# Designing a minibinder against a halobacterial MBL fold metallo-hydrolase

The target was an MBL fold metallo-hydrolase from Halobacteria, possibly a single domain of it.

Target sequence: MNVASVAVPVRTRAPGGTTNAYLLGEAPSILVDPAARTDELDRLVEERSVEHVVVTHTHPDHVGAVDAYAAETGATVWSRYGRSERFREATGRDPDRELLPGATID

Starting binder sequence: QRVRFPFAAMSDEELDRFDSLQSELRRAGSEAYNRFEERFFKNVNRLSPEEALEILEDALEKVRRRQ

Backbone model:
Amino acid sequence: MNVASVAVPVRTRAPGGTTNAYLLGEAPSILVDPAARTDELDRLVEERSVEHVVVTHTHPDHVGAVDAYAAETGATVWSRYGRSERFREATGRDPDRELLPGATID
Amino acid sequence: QRVRFPFAAMSDEELDRFDSLQSELRRAGSEAYNRFEERFFKNVNRLSPEEALEILEDALEKVRRRQ
């Protein structure tokens, strides 16, 4: 499976000032932990036809672009198993799906 | 293509341990954390819960020895 990483700015004063977003696969693909938008991330999201956004970090500084990319792509938004409440606290919305035991994303 | 996250096969205890170790590694240094995270996602379909925890544990041990 092809995996791309993109460094994006983080809203807090974390060391280095960036965090990574990941693209899993190619057309369709999964966008993981989009903390912010960048031109590079925008290009890859379009190029790889993102259909899913997966949030593995529910800290507020890791979820900053989740809603923007989900709205733009129409992607299904997933939280980690057992973390939907933290997802809601960080983003202000419920996830569309949760990664339940045994789940796969196509 | 299908993607399976190890999180979906972890017990509650394994998830809590993963979160704890991940937070500690992030506080210890961004370089070590980014290497772990990249390795984790590059191998996401192949990792068992035990292997995912082992990658984190190994990364933390290396950081602790350097301090």

Every structure and effect described here was computed, and no binding measurement was used.

## 1. Binder positions 15 and 42

Changing leucine 15 to asparagine and lysine 42 to arginine was predicted to strengthen binding. Leu15, in the first helix, had only grazed the target, whereas Asn15 hydrogen-bonded to target Arg80. In the second helix, Arg42 kept lysine's packing against target Val3 and added a hydrogen bond to its backbone. Either polar contact may have helped, and this became the best design so far.

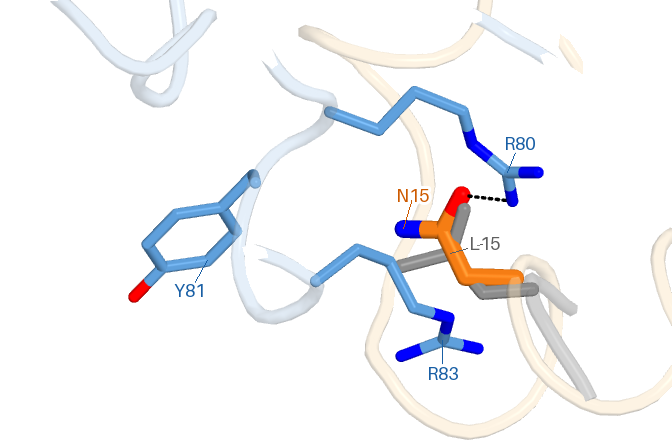
Leucine 15 to asparagine beside target Arg80, Tyr81 and Arg83, with the old side chain gray, the new one orange and target residues blue. Here and below, any dashes link polar atoms that lie close in one sampled model; the description keeps to bonds found in a majority of the models.

## 2. Binder positions 8 and 41

With alanine 8 to proline and phenylalanine 41 to leucine, the design scored far below the best so far. Proline, which has no amide hydrogen, lost the backbone hydrogen bond to target Gly102. Leu41 still met target Tyr22 and Val32 but no longer reached Thr56. Binder Glu37 and Glu38 also lost hydrogen bonds, so the damage may have spread. Neither substitution was kept.

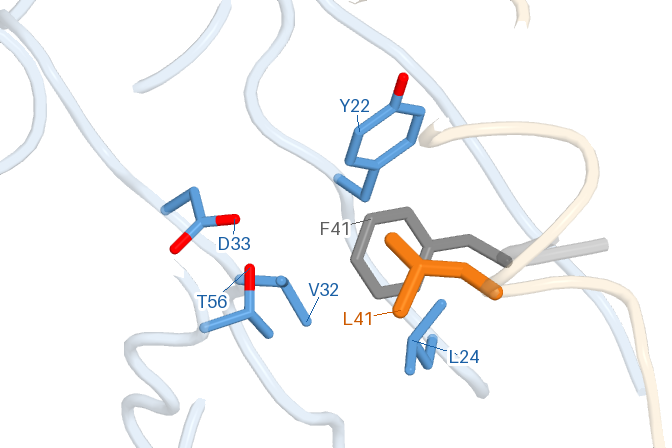
Phenylalanine 41 to leucine, with target Tyr22, Val32 and Thr56.

## 3. Binder positions 2 and 5

Substituting arginine 2 to phenylalanine and phenylalanine 5 to histidine was predicted to weaken binding sharply. In the binder's N-terminal loop, Arg2 had rested against target Thr104, and Phe5 against Leu24, Val54 and Leu99. Neither replacement could be placed reliably. A polar histidine plausibly suited that hydrophobic patch poorly, though it was not tested alone. Both were dropped.

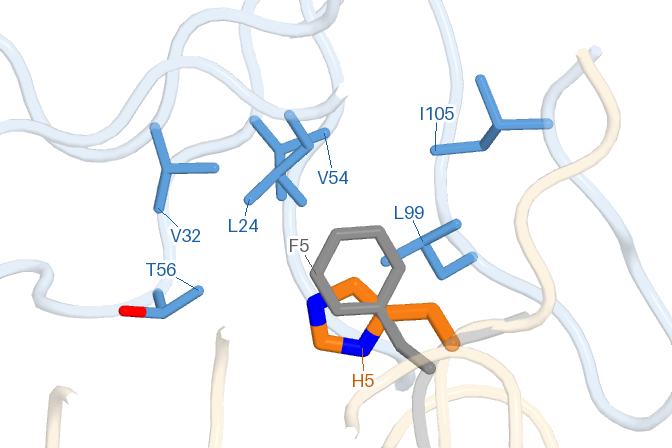
Phenylalanine 5 to histidine, with target Leu24, Val54 and Leu99.

## 4. Binder positions 4, 41 and 42

The combination of arginine 4 to tyrosine, phenylalanine 41 to valine and arginine 42 to leucine ranked much lower than the best design so far. Tyr4 spread along target residues 102 to 104, but Val41 retained only target Tyr22, and Leu42 could not hydrogen-bond to the target's Val3 backbone. Binder Glu37 lost its hydrogen bonds too. The combined losses along the second helix probably outweighed the gains, and nothing was retained.

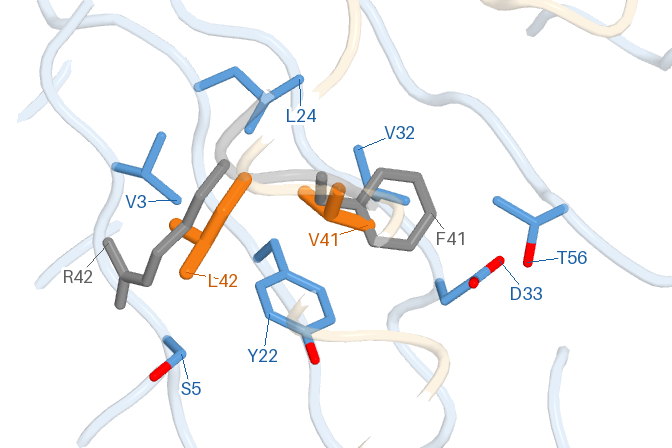
Phenylalanine 41 to valine and arginine 42 to leucine, with target Val3, Tyr22, Val32 and Thr56.

## 5. Binder positions 7 and 16

Phenylalanine 7 to tyrosine, with aspartate 16 to asparagine, left predicted binding about unchanged. Tyr7 lay against target Thr56 and Arg80 as phenylalanine had, while Asn16 replaced a salt bridge to target Arg83 with a hydrogen bond. These conservative substitutions seemed tolerated but were not adopted.

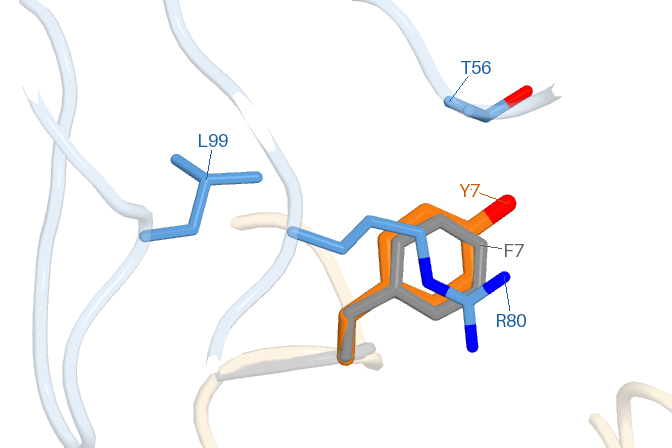
Phenylalanine 7 to tyrosine, with target Thr56, Arg80 and Leu99.

## 6. Binder positions 3, 37 and 45

Together, valine 3 to isoleucine, glutamate 37 to leucine and asparagine 45 to glycine were predicted to diminish binding greatly. Ile3 kept its backbone bond to target Ile105 and additionally touched Leu24. Leu37 stayed against target Tyr22 but gave up glutamate's hydrogen bonds to Tyr22 and His57. Gly45 lost only a faint contact, although glycine can destabilize a helix. The contacts did not single out a cause, and the design was set aside.

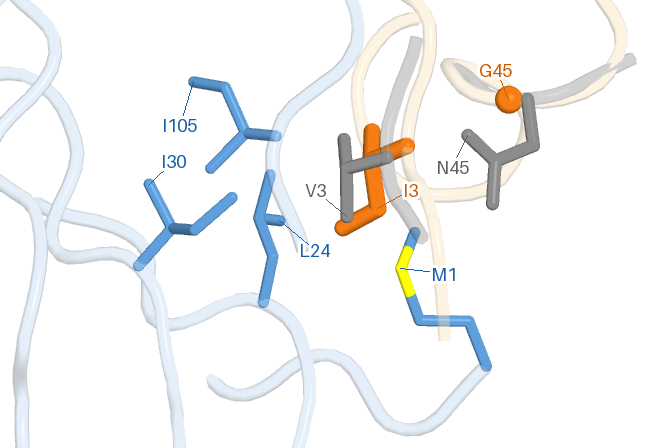
Valine 3 to isoleucine and asparagine 45 to glycine, with target Met1, Leu24, Ile30 and Ile105.

## 7. Binder positions 7 and 42

A design carrying phenylalanine 7 to methionine and arginine 42 to lysine scored below the best so far. Met7 kept the same partners, target Thr56 and Arg80. Lys42 lost the bond to the target's Val3 backbone, and binder Glu38 lost its bond to target Ser5. Arginine's hydrogen bonding may have mattered, as may the flat ring at position 7, and both original residues stayed.

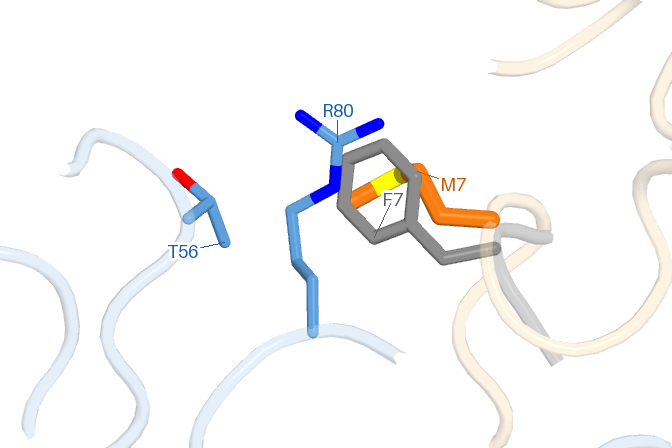
Phenylalanine 7 to methionine, with target Thr56 and Arg80.

## 8. Binder positions 15 and 38

Asparagine 15 to tyrosine and glutamate 38 to leucine were together predicted to boost binding. Tyr15 lay against target Arg80 and Arg83 and hydrogen-bonded to the Thr56 backbone, while binder Phe7 gained contacts with target Arg80 and Leu99. Leu38 barely met the target, and binder Asp19 lost its salt bridges. A ring that suits arginine side chains and also carries a hydroxyl seemed the likelier source of the gain. Both substitutions entered the best design so far.

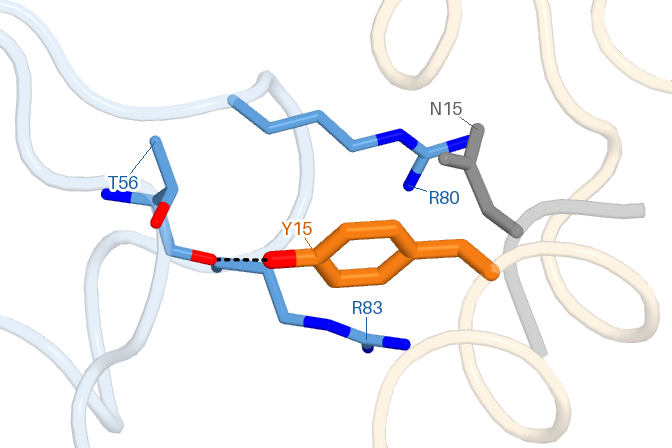
Asparagine 15 to tyrosine, with target Thr56, Arg80 and Arg83.

## 9. Binder positions 15, 33 and 34

After tyrosine 15 to valine, tyrosine 33 to tryptophan and asparagine 34 to tyrosine, the design ranked far lower. Val15 touched only target Arg83, and binder Phe7 and Met10 lost their backbone bonds around target Arg80. Positions 33 and 34 gave up hydrogen bonds to target His57 and Asn20, respectively. New salt bridges from binder Asp19 apparently could not compensate, and all three substitutions were discarded.

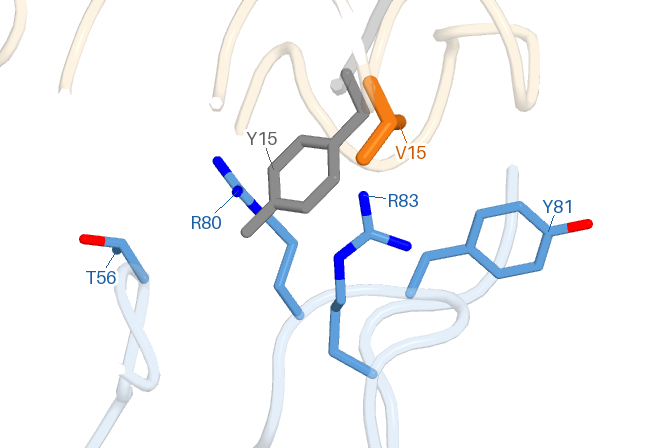
Tyrosine 15 to valine, with target Thr56, Arg80 and Arg83.

## 10. Binder positions 1 and 15

Glutamine 1 to tyrosine, paired with tyrosine 15 to glutamate, scored well below the best design so far. Tyr1 found new packing around target Pro28 and Ile30, and Glu15 formed a salt bridge with target Arg80. However, the bond to target Thr56 disappeared, as did the binder loop's packing against target Leu99. Complementary charge seemed a poor replacement for the ring, and neither substitution was kept.

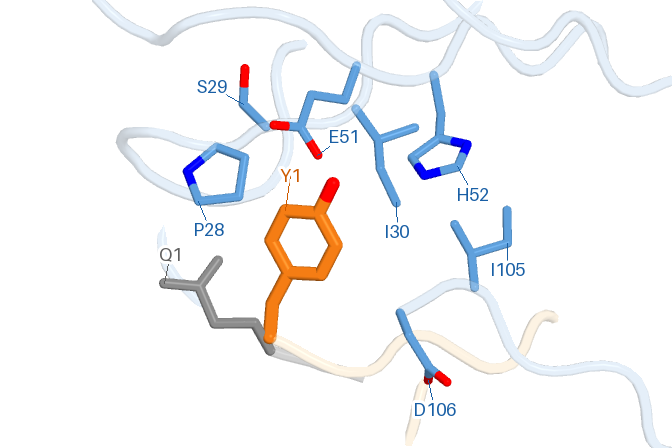
Glutamine 1 to tyrosine, with target Pro28, Ser29, Ile30 and Asp106.

## 11. Binder positions 38 and 41

With leucine 38 to lysine and phenylalanine 41 to valine, the design ranked about level with the best so far. Val41 kept target Tyr22 and Leu24 but lost Val3, Val32 and Thr56, and binder Tyr15 lost its hydrogen bond. Lys38 made a backbone bond to target Tyr22, and binder Asp12 gained a salt bridge to target Arg83, perhaps offsetting those losses. Phe41 therefore appeared replaceable in this setting, though the pair was not carried forward.

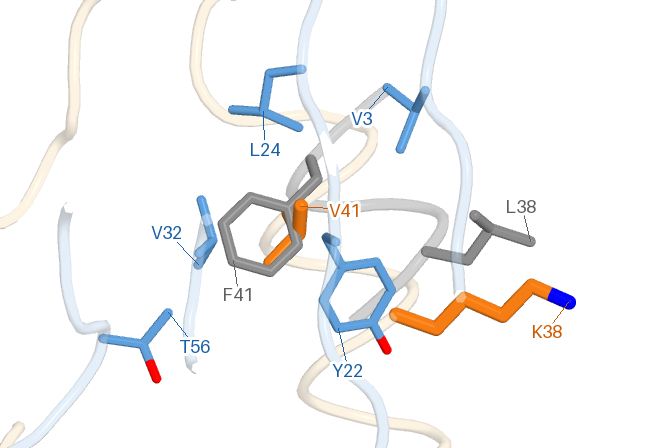
Phenylalanine 41 to valine and leucine 38 to lysine, with target Val3, Tyr22, Leu24, Val32 and Thr56.

## 12. Binder positions 3 and 12

Valine 3 to leucine and aspartate 12 to asparagine were predicted to weaken binding. Leu3 added contacts with target Met1 and Leu24, while Asn12 reduced a salt bridge with target Arg80 to a neutral hydrogen bond. The missing charge was a plausible cause, although extra bulk at position 3 had also accompanied the decline in design 6. Both were dropped.

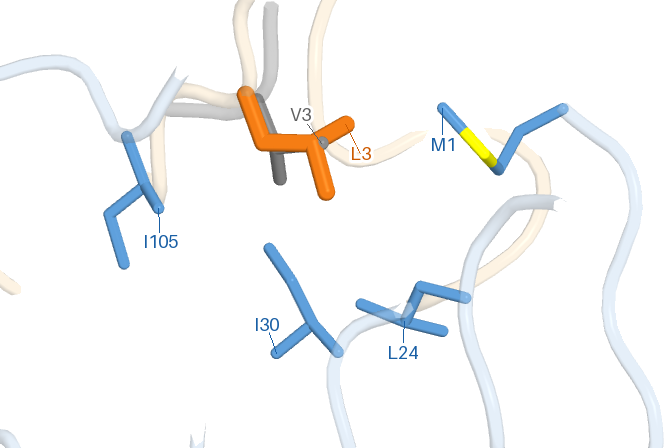
Valine 3 to leucine, with target Met1, Leu24, Ile30 and Ile105.

## 13. Binder positions 1 and 2

Changing glutamine 1 to serine and arginine 2 to proline gave a design that scored above the best so far and replaced it. Both old residues had only brushed the target. Ser1 remained peripheral, while Pro2 settled against target Thr104. Proline may have steadied the terminus, but the contacts explained little.

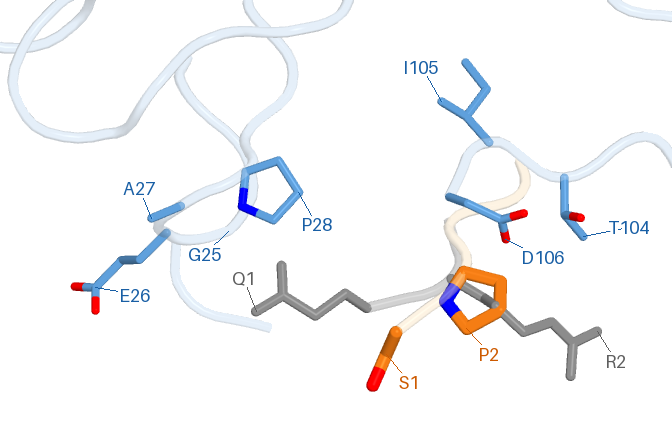
Arginine 2 to proline and glutamine 1 to serine, with target Thr104, Ile105 and Asp106.

## 14. Binder positions 2 and 34

Proline 2 to arginine, with asparagine 34 to histidine, made little difference to predicted binding. Arg2 exchanged the Thr104 contact on the target for a salt bridge with Asp106. His34 kept the hydrogen bond to target Asn20, added one to Tyr22 and lay against both. The effects may have been small or may have cancelled, and Pro2 and Asn34 remained.

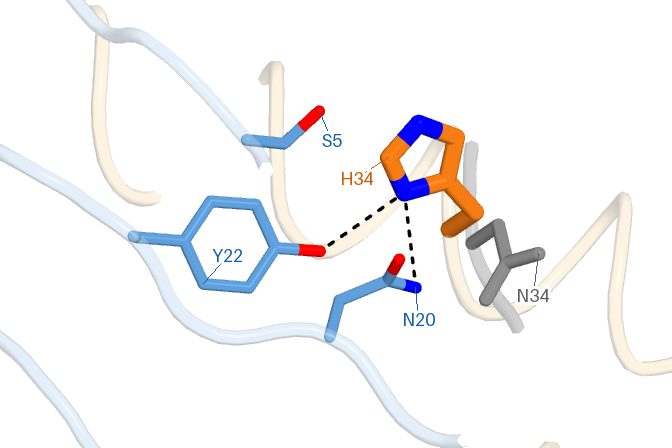
Asparagine 34 to histidine, with target Ser5, Asn20 and Tyr22.

## 15. Binder positions 8 and 15

Alanine 8 to leucine and tyrosine 15 to glutamine were predicted to diminish binding substantially. Leu8 met target Leu99, as alanine had. Gln15 hydrogen-bonded to target Arg80 but lost the ring's packing and its bond to Thr56. Binder Phe7 and Met10 again lost their backbone bonds to target Arg80, suggesting that Tyr15 helped seat the neighboring loop. Neither substitution was retained.

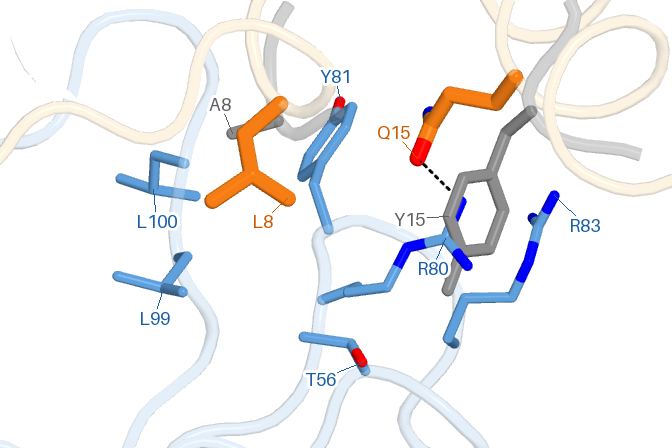
Alanine 8 to leucine and tyrosine 15 to glutamine, with target Thr56, Arg80, Arg83 and Leu99.

## 16. Binder positions 19, 26 and 37

Aspartate 19 to glutamate, arginine 26 to glycine and glutamate 37 to methionine were jointly predicted to strengthen binding. The longer Glu19 reached target His57 and hydrogen-bonded to the Thr58 backbone, where aspartate had made little contact. Gly26 replaced a marginal arginine and made a backbone bond to target Arg13. Met37 stayed against target Tyr22, losing a hydrogen bond but removing a negative charge near target Asp33. Leucine had removed that charge too in design 6, so this relief alone did not guarantee a gain. All three were kept.

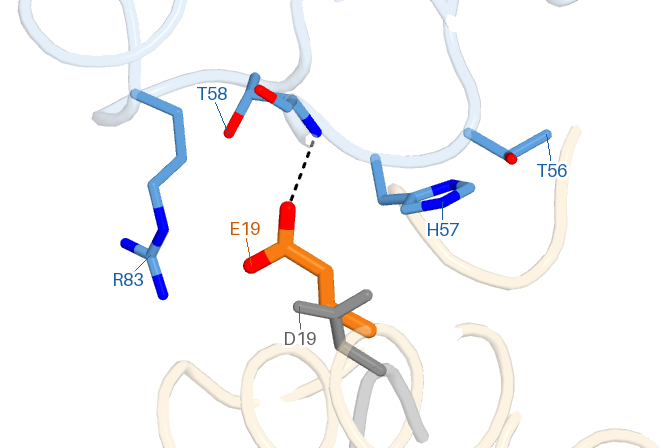
Aspartate 19 to glutamate, with target Thr56, His57, Thr58 and Arg83.

## The resulting binder

Design 16 was the best overall, ranking far higher than the start with a confidently predicted interface. It carried the substitutions to Ser1, Pro2, Tyr15, Glu19, Gly26, Met37, Leu38 and Arg42.

Final binder sequence: SPVRFPFAAMSDEEYDRFESLQSELGRAGSEAYNRFMLRFFRNVNRLSPEEALEILEDALEKVRRRQ

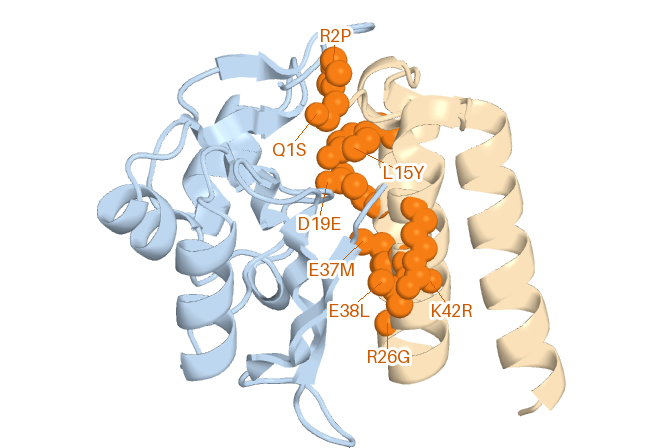
The final complex, with the target pale blue, the binder pale orange and side chains that differ from the start as orange spheres.

## What the predictions favored

Since substitutions always came in groups, these preferences were inferred. The most consistent was tyrosine at binder position 15, lying against target Arg80 and Arg83 while bonding to the Thr56 backbone. Every design that replaced it fell steeply, even when a salt bridge was gained. Nearby, the predictions favored an acidic Asp12 facing those arginines and a glutamate at 19 to reach target His57 and Thr58.

In the binder's N-terminal loop, they favored a compact Val3 with its backbone paired to target Ile105, a hydrophobic Phe5 against target Leu24, Ile30 and Val54, an aromatic ring at 7 and a small Ala8. Designs with larger residues at 3, histidine at 5, or proline or leucine at 8 all ranked lower.

Along the second helix, the favored arrangement set nonpolar Met37, Leu38 and Phe41 against target Tyr22, with a hydrogen-bonding residue at 34 and arginine at 42 beside target Val3. Phe41 made broad contact, although valine was tolerated once alongside Lys38. Overall, the predictions argued against trading established hydrogen bonds and ring packing for extra bulk or an isolated charge pair.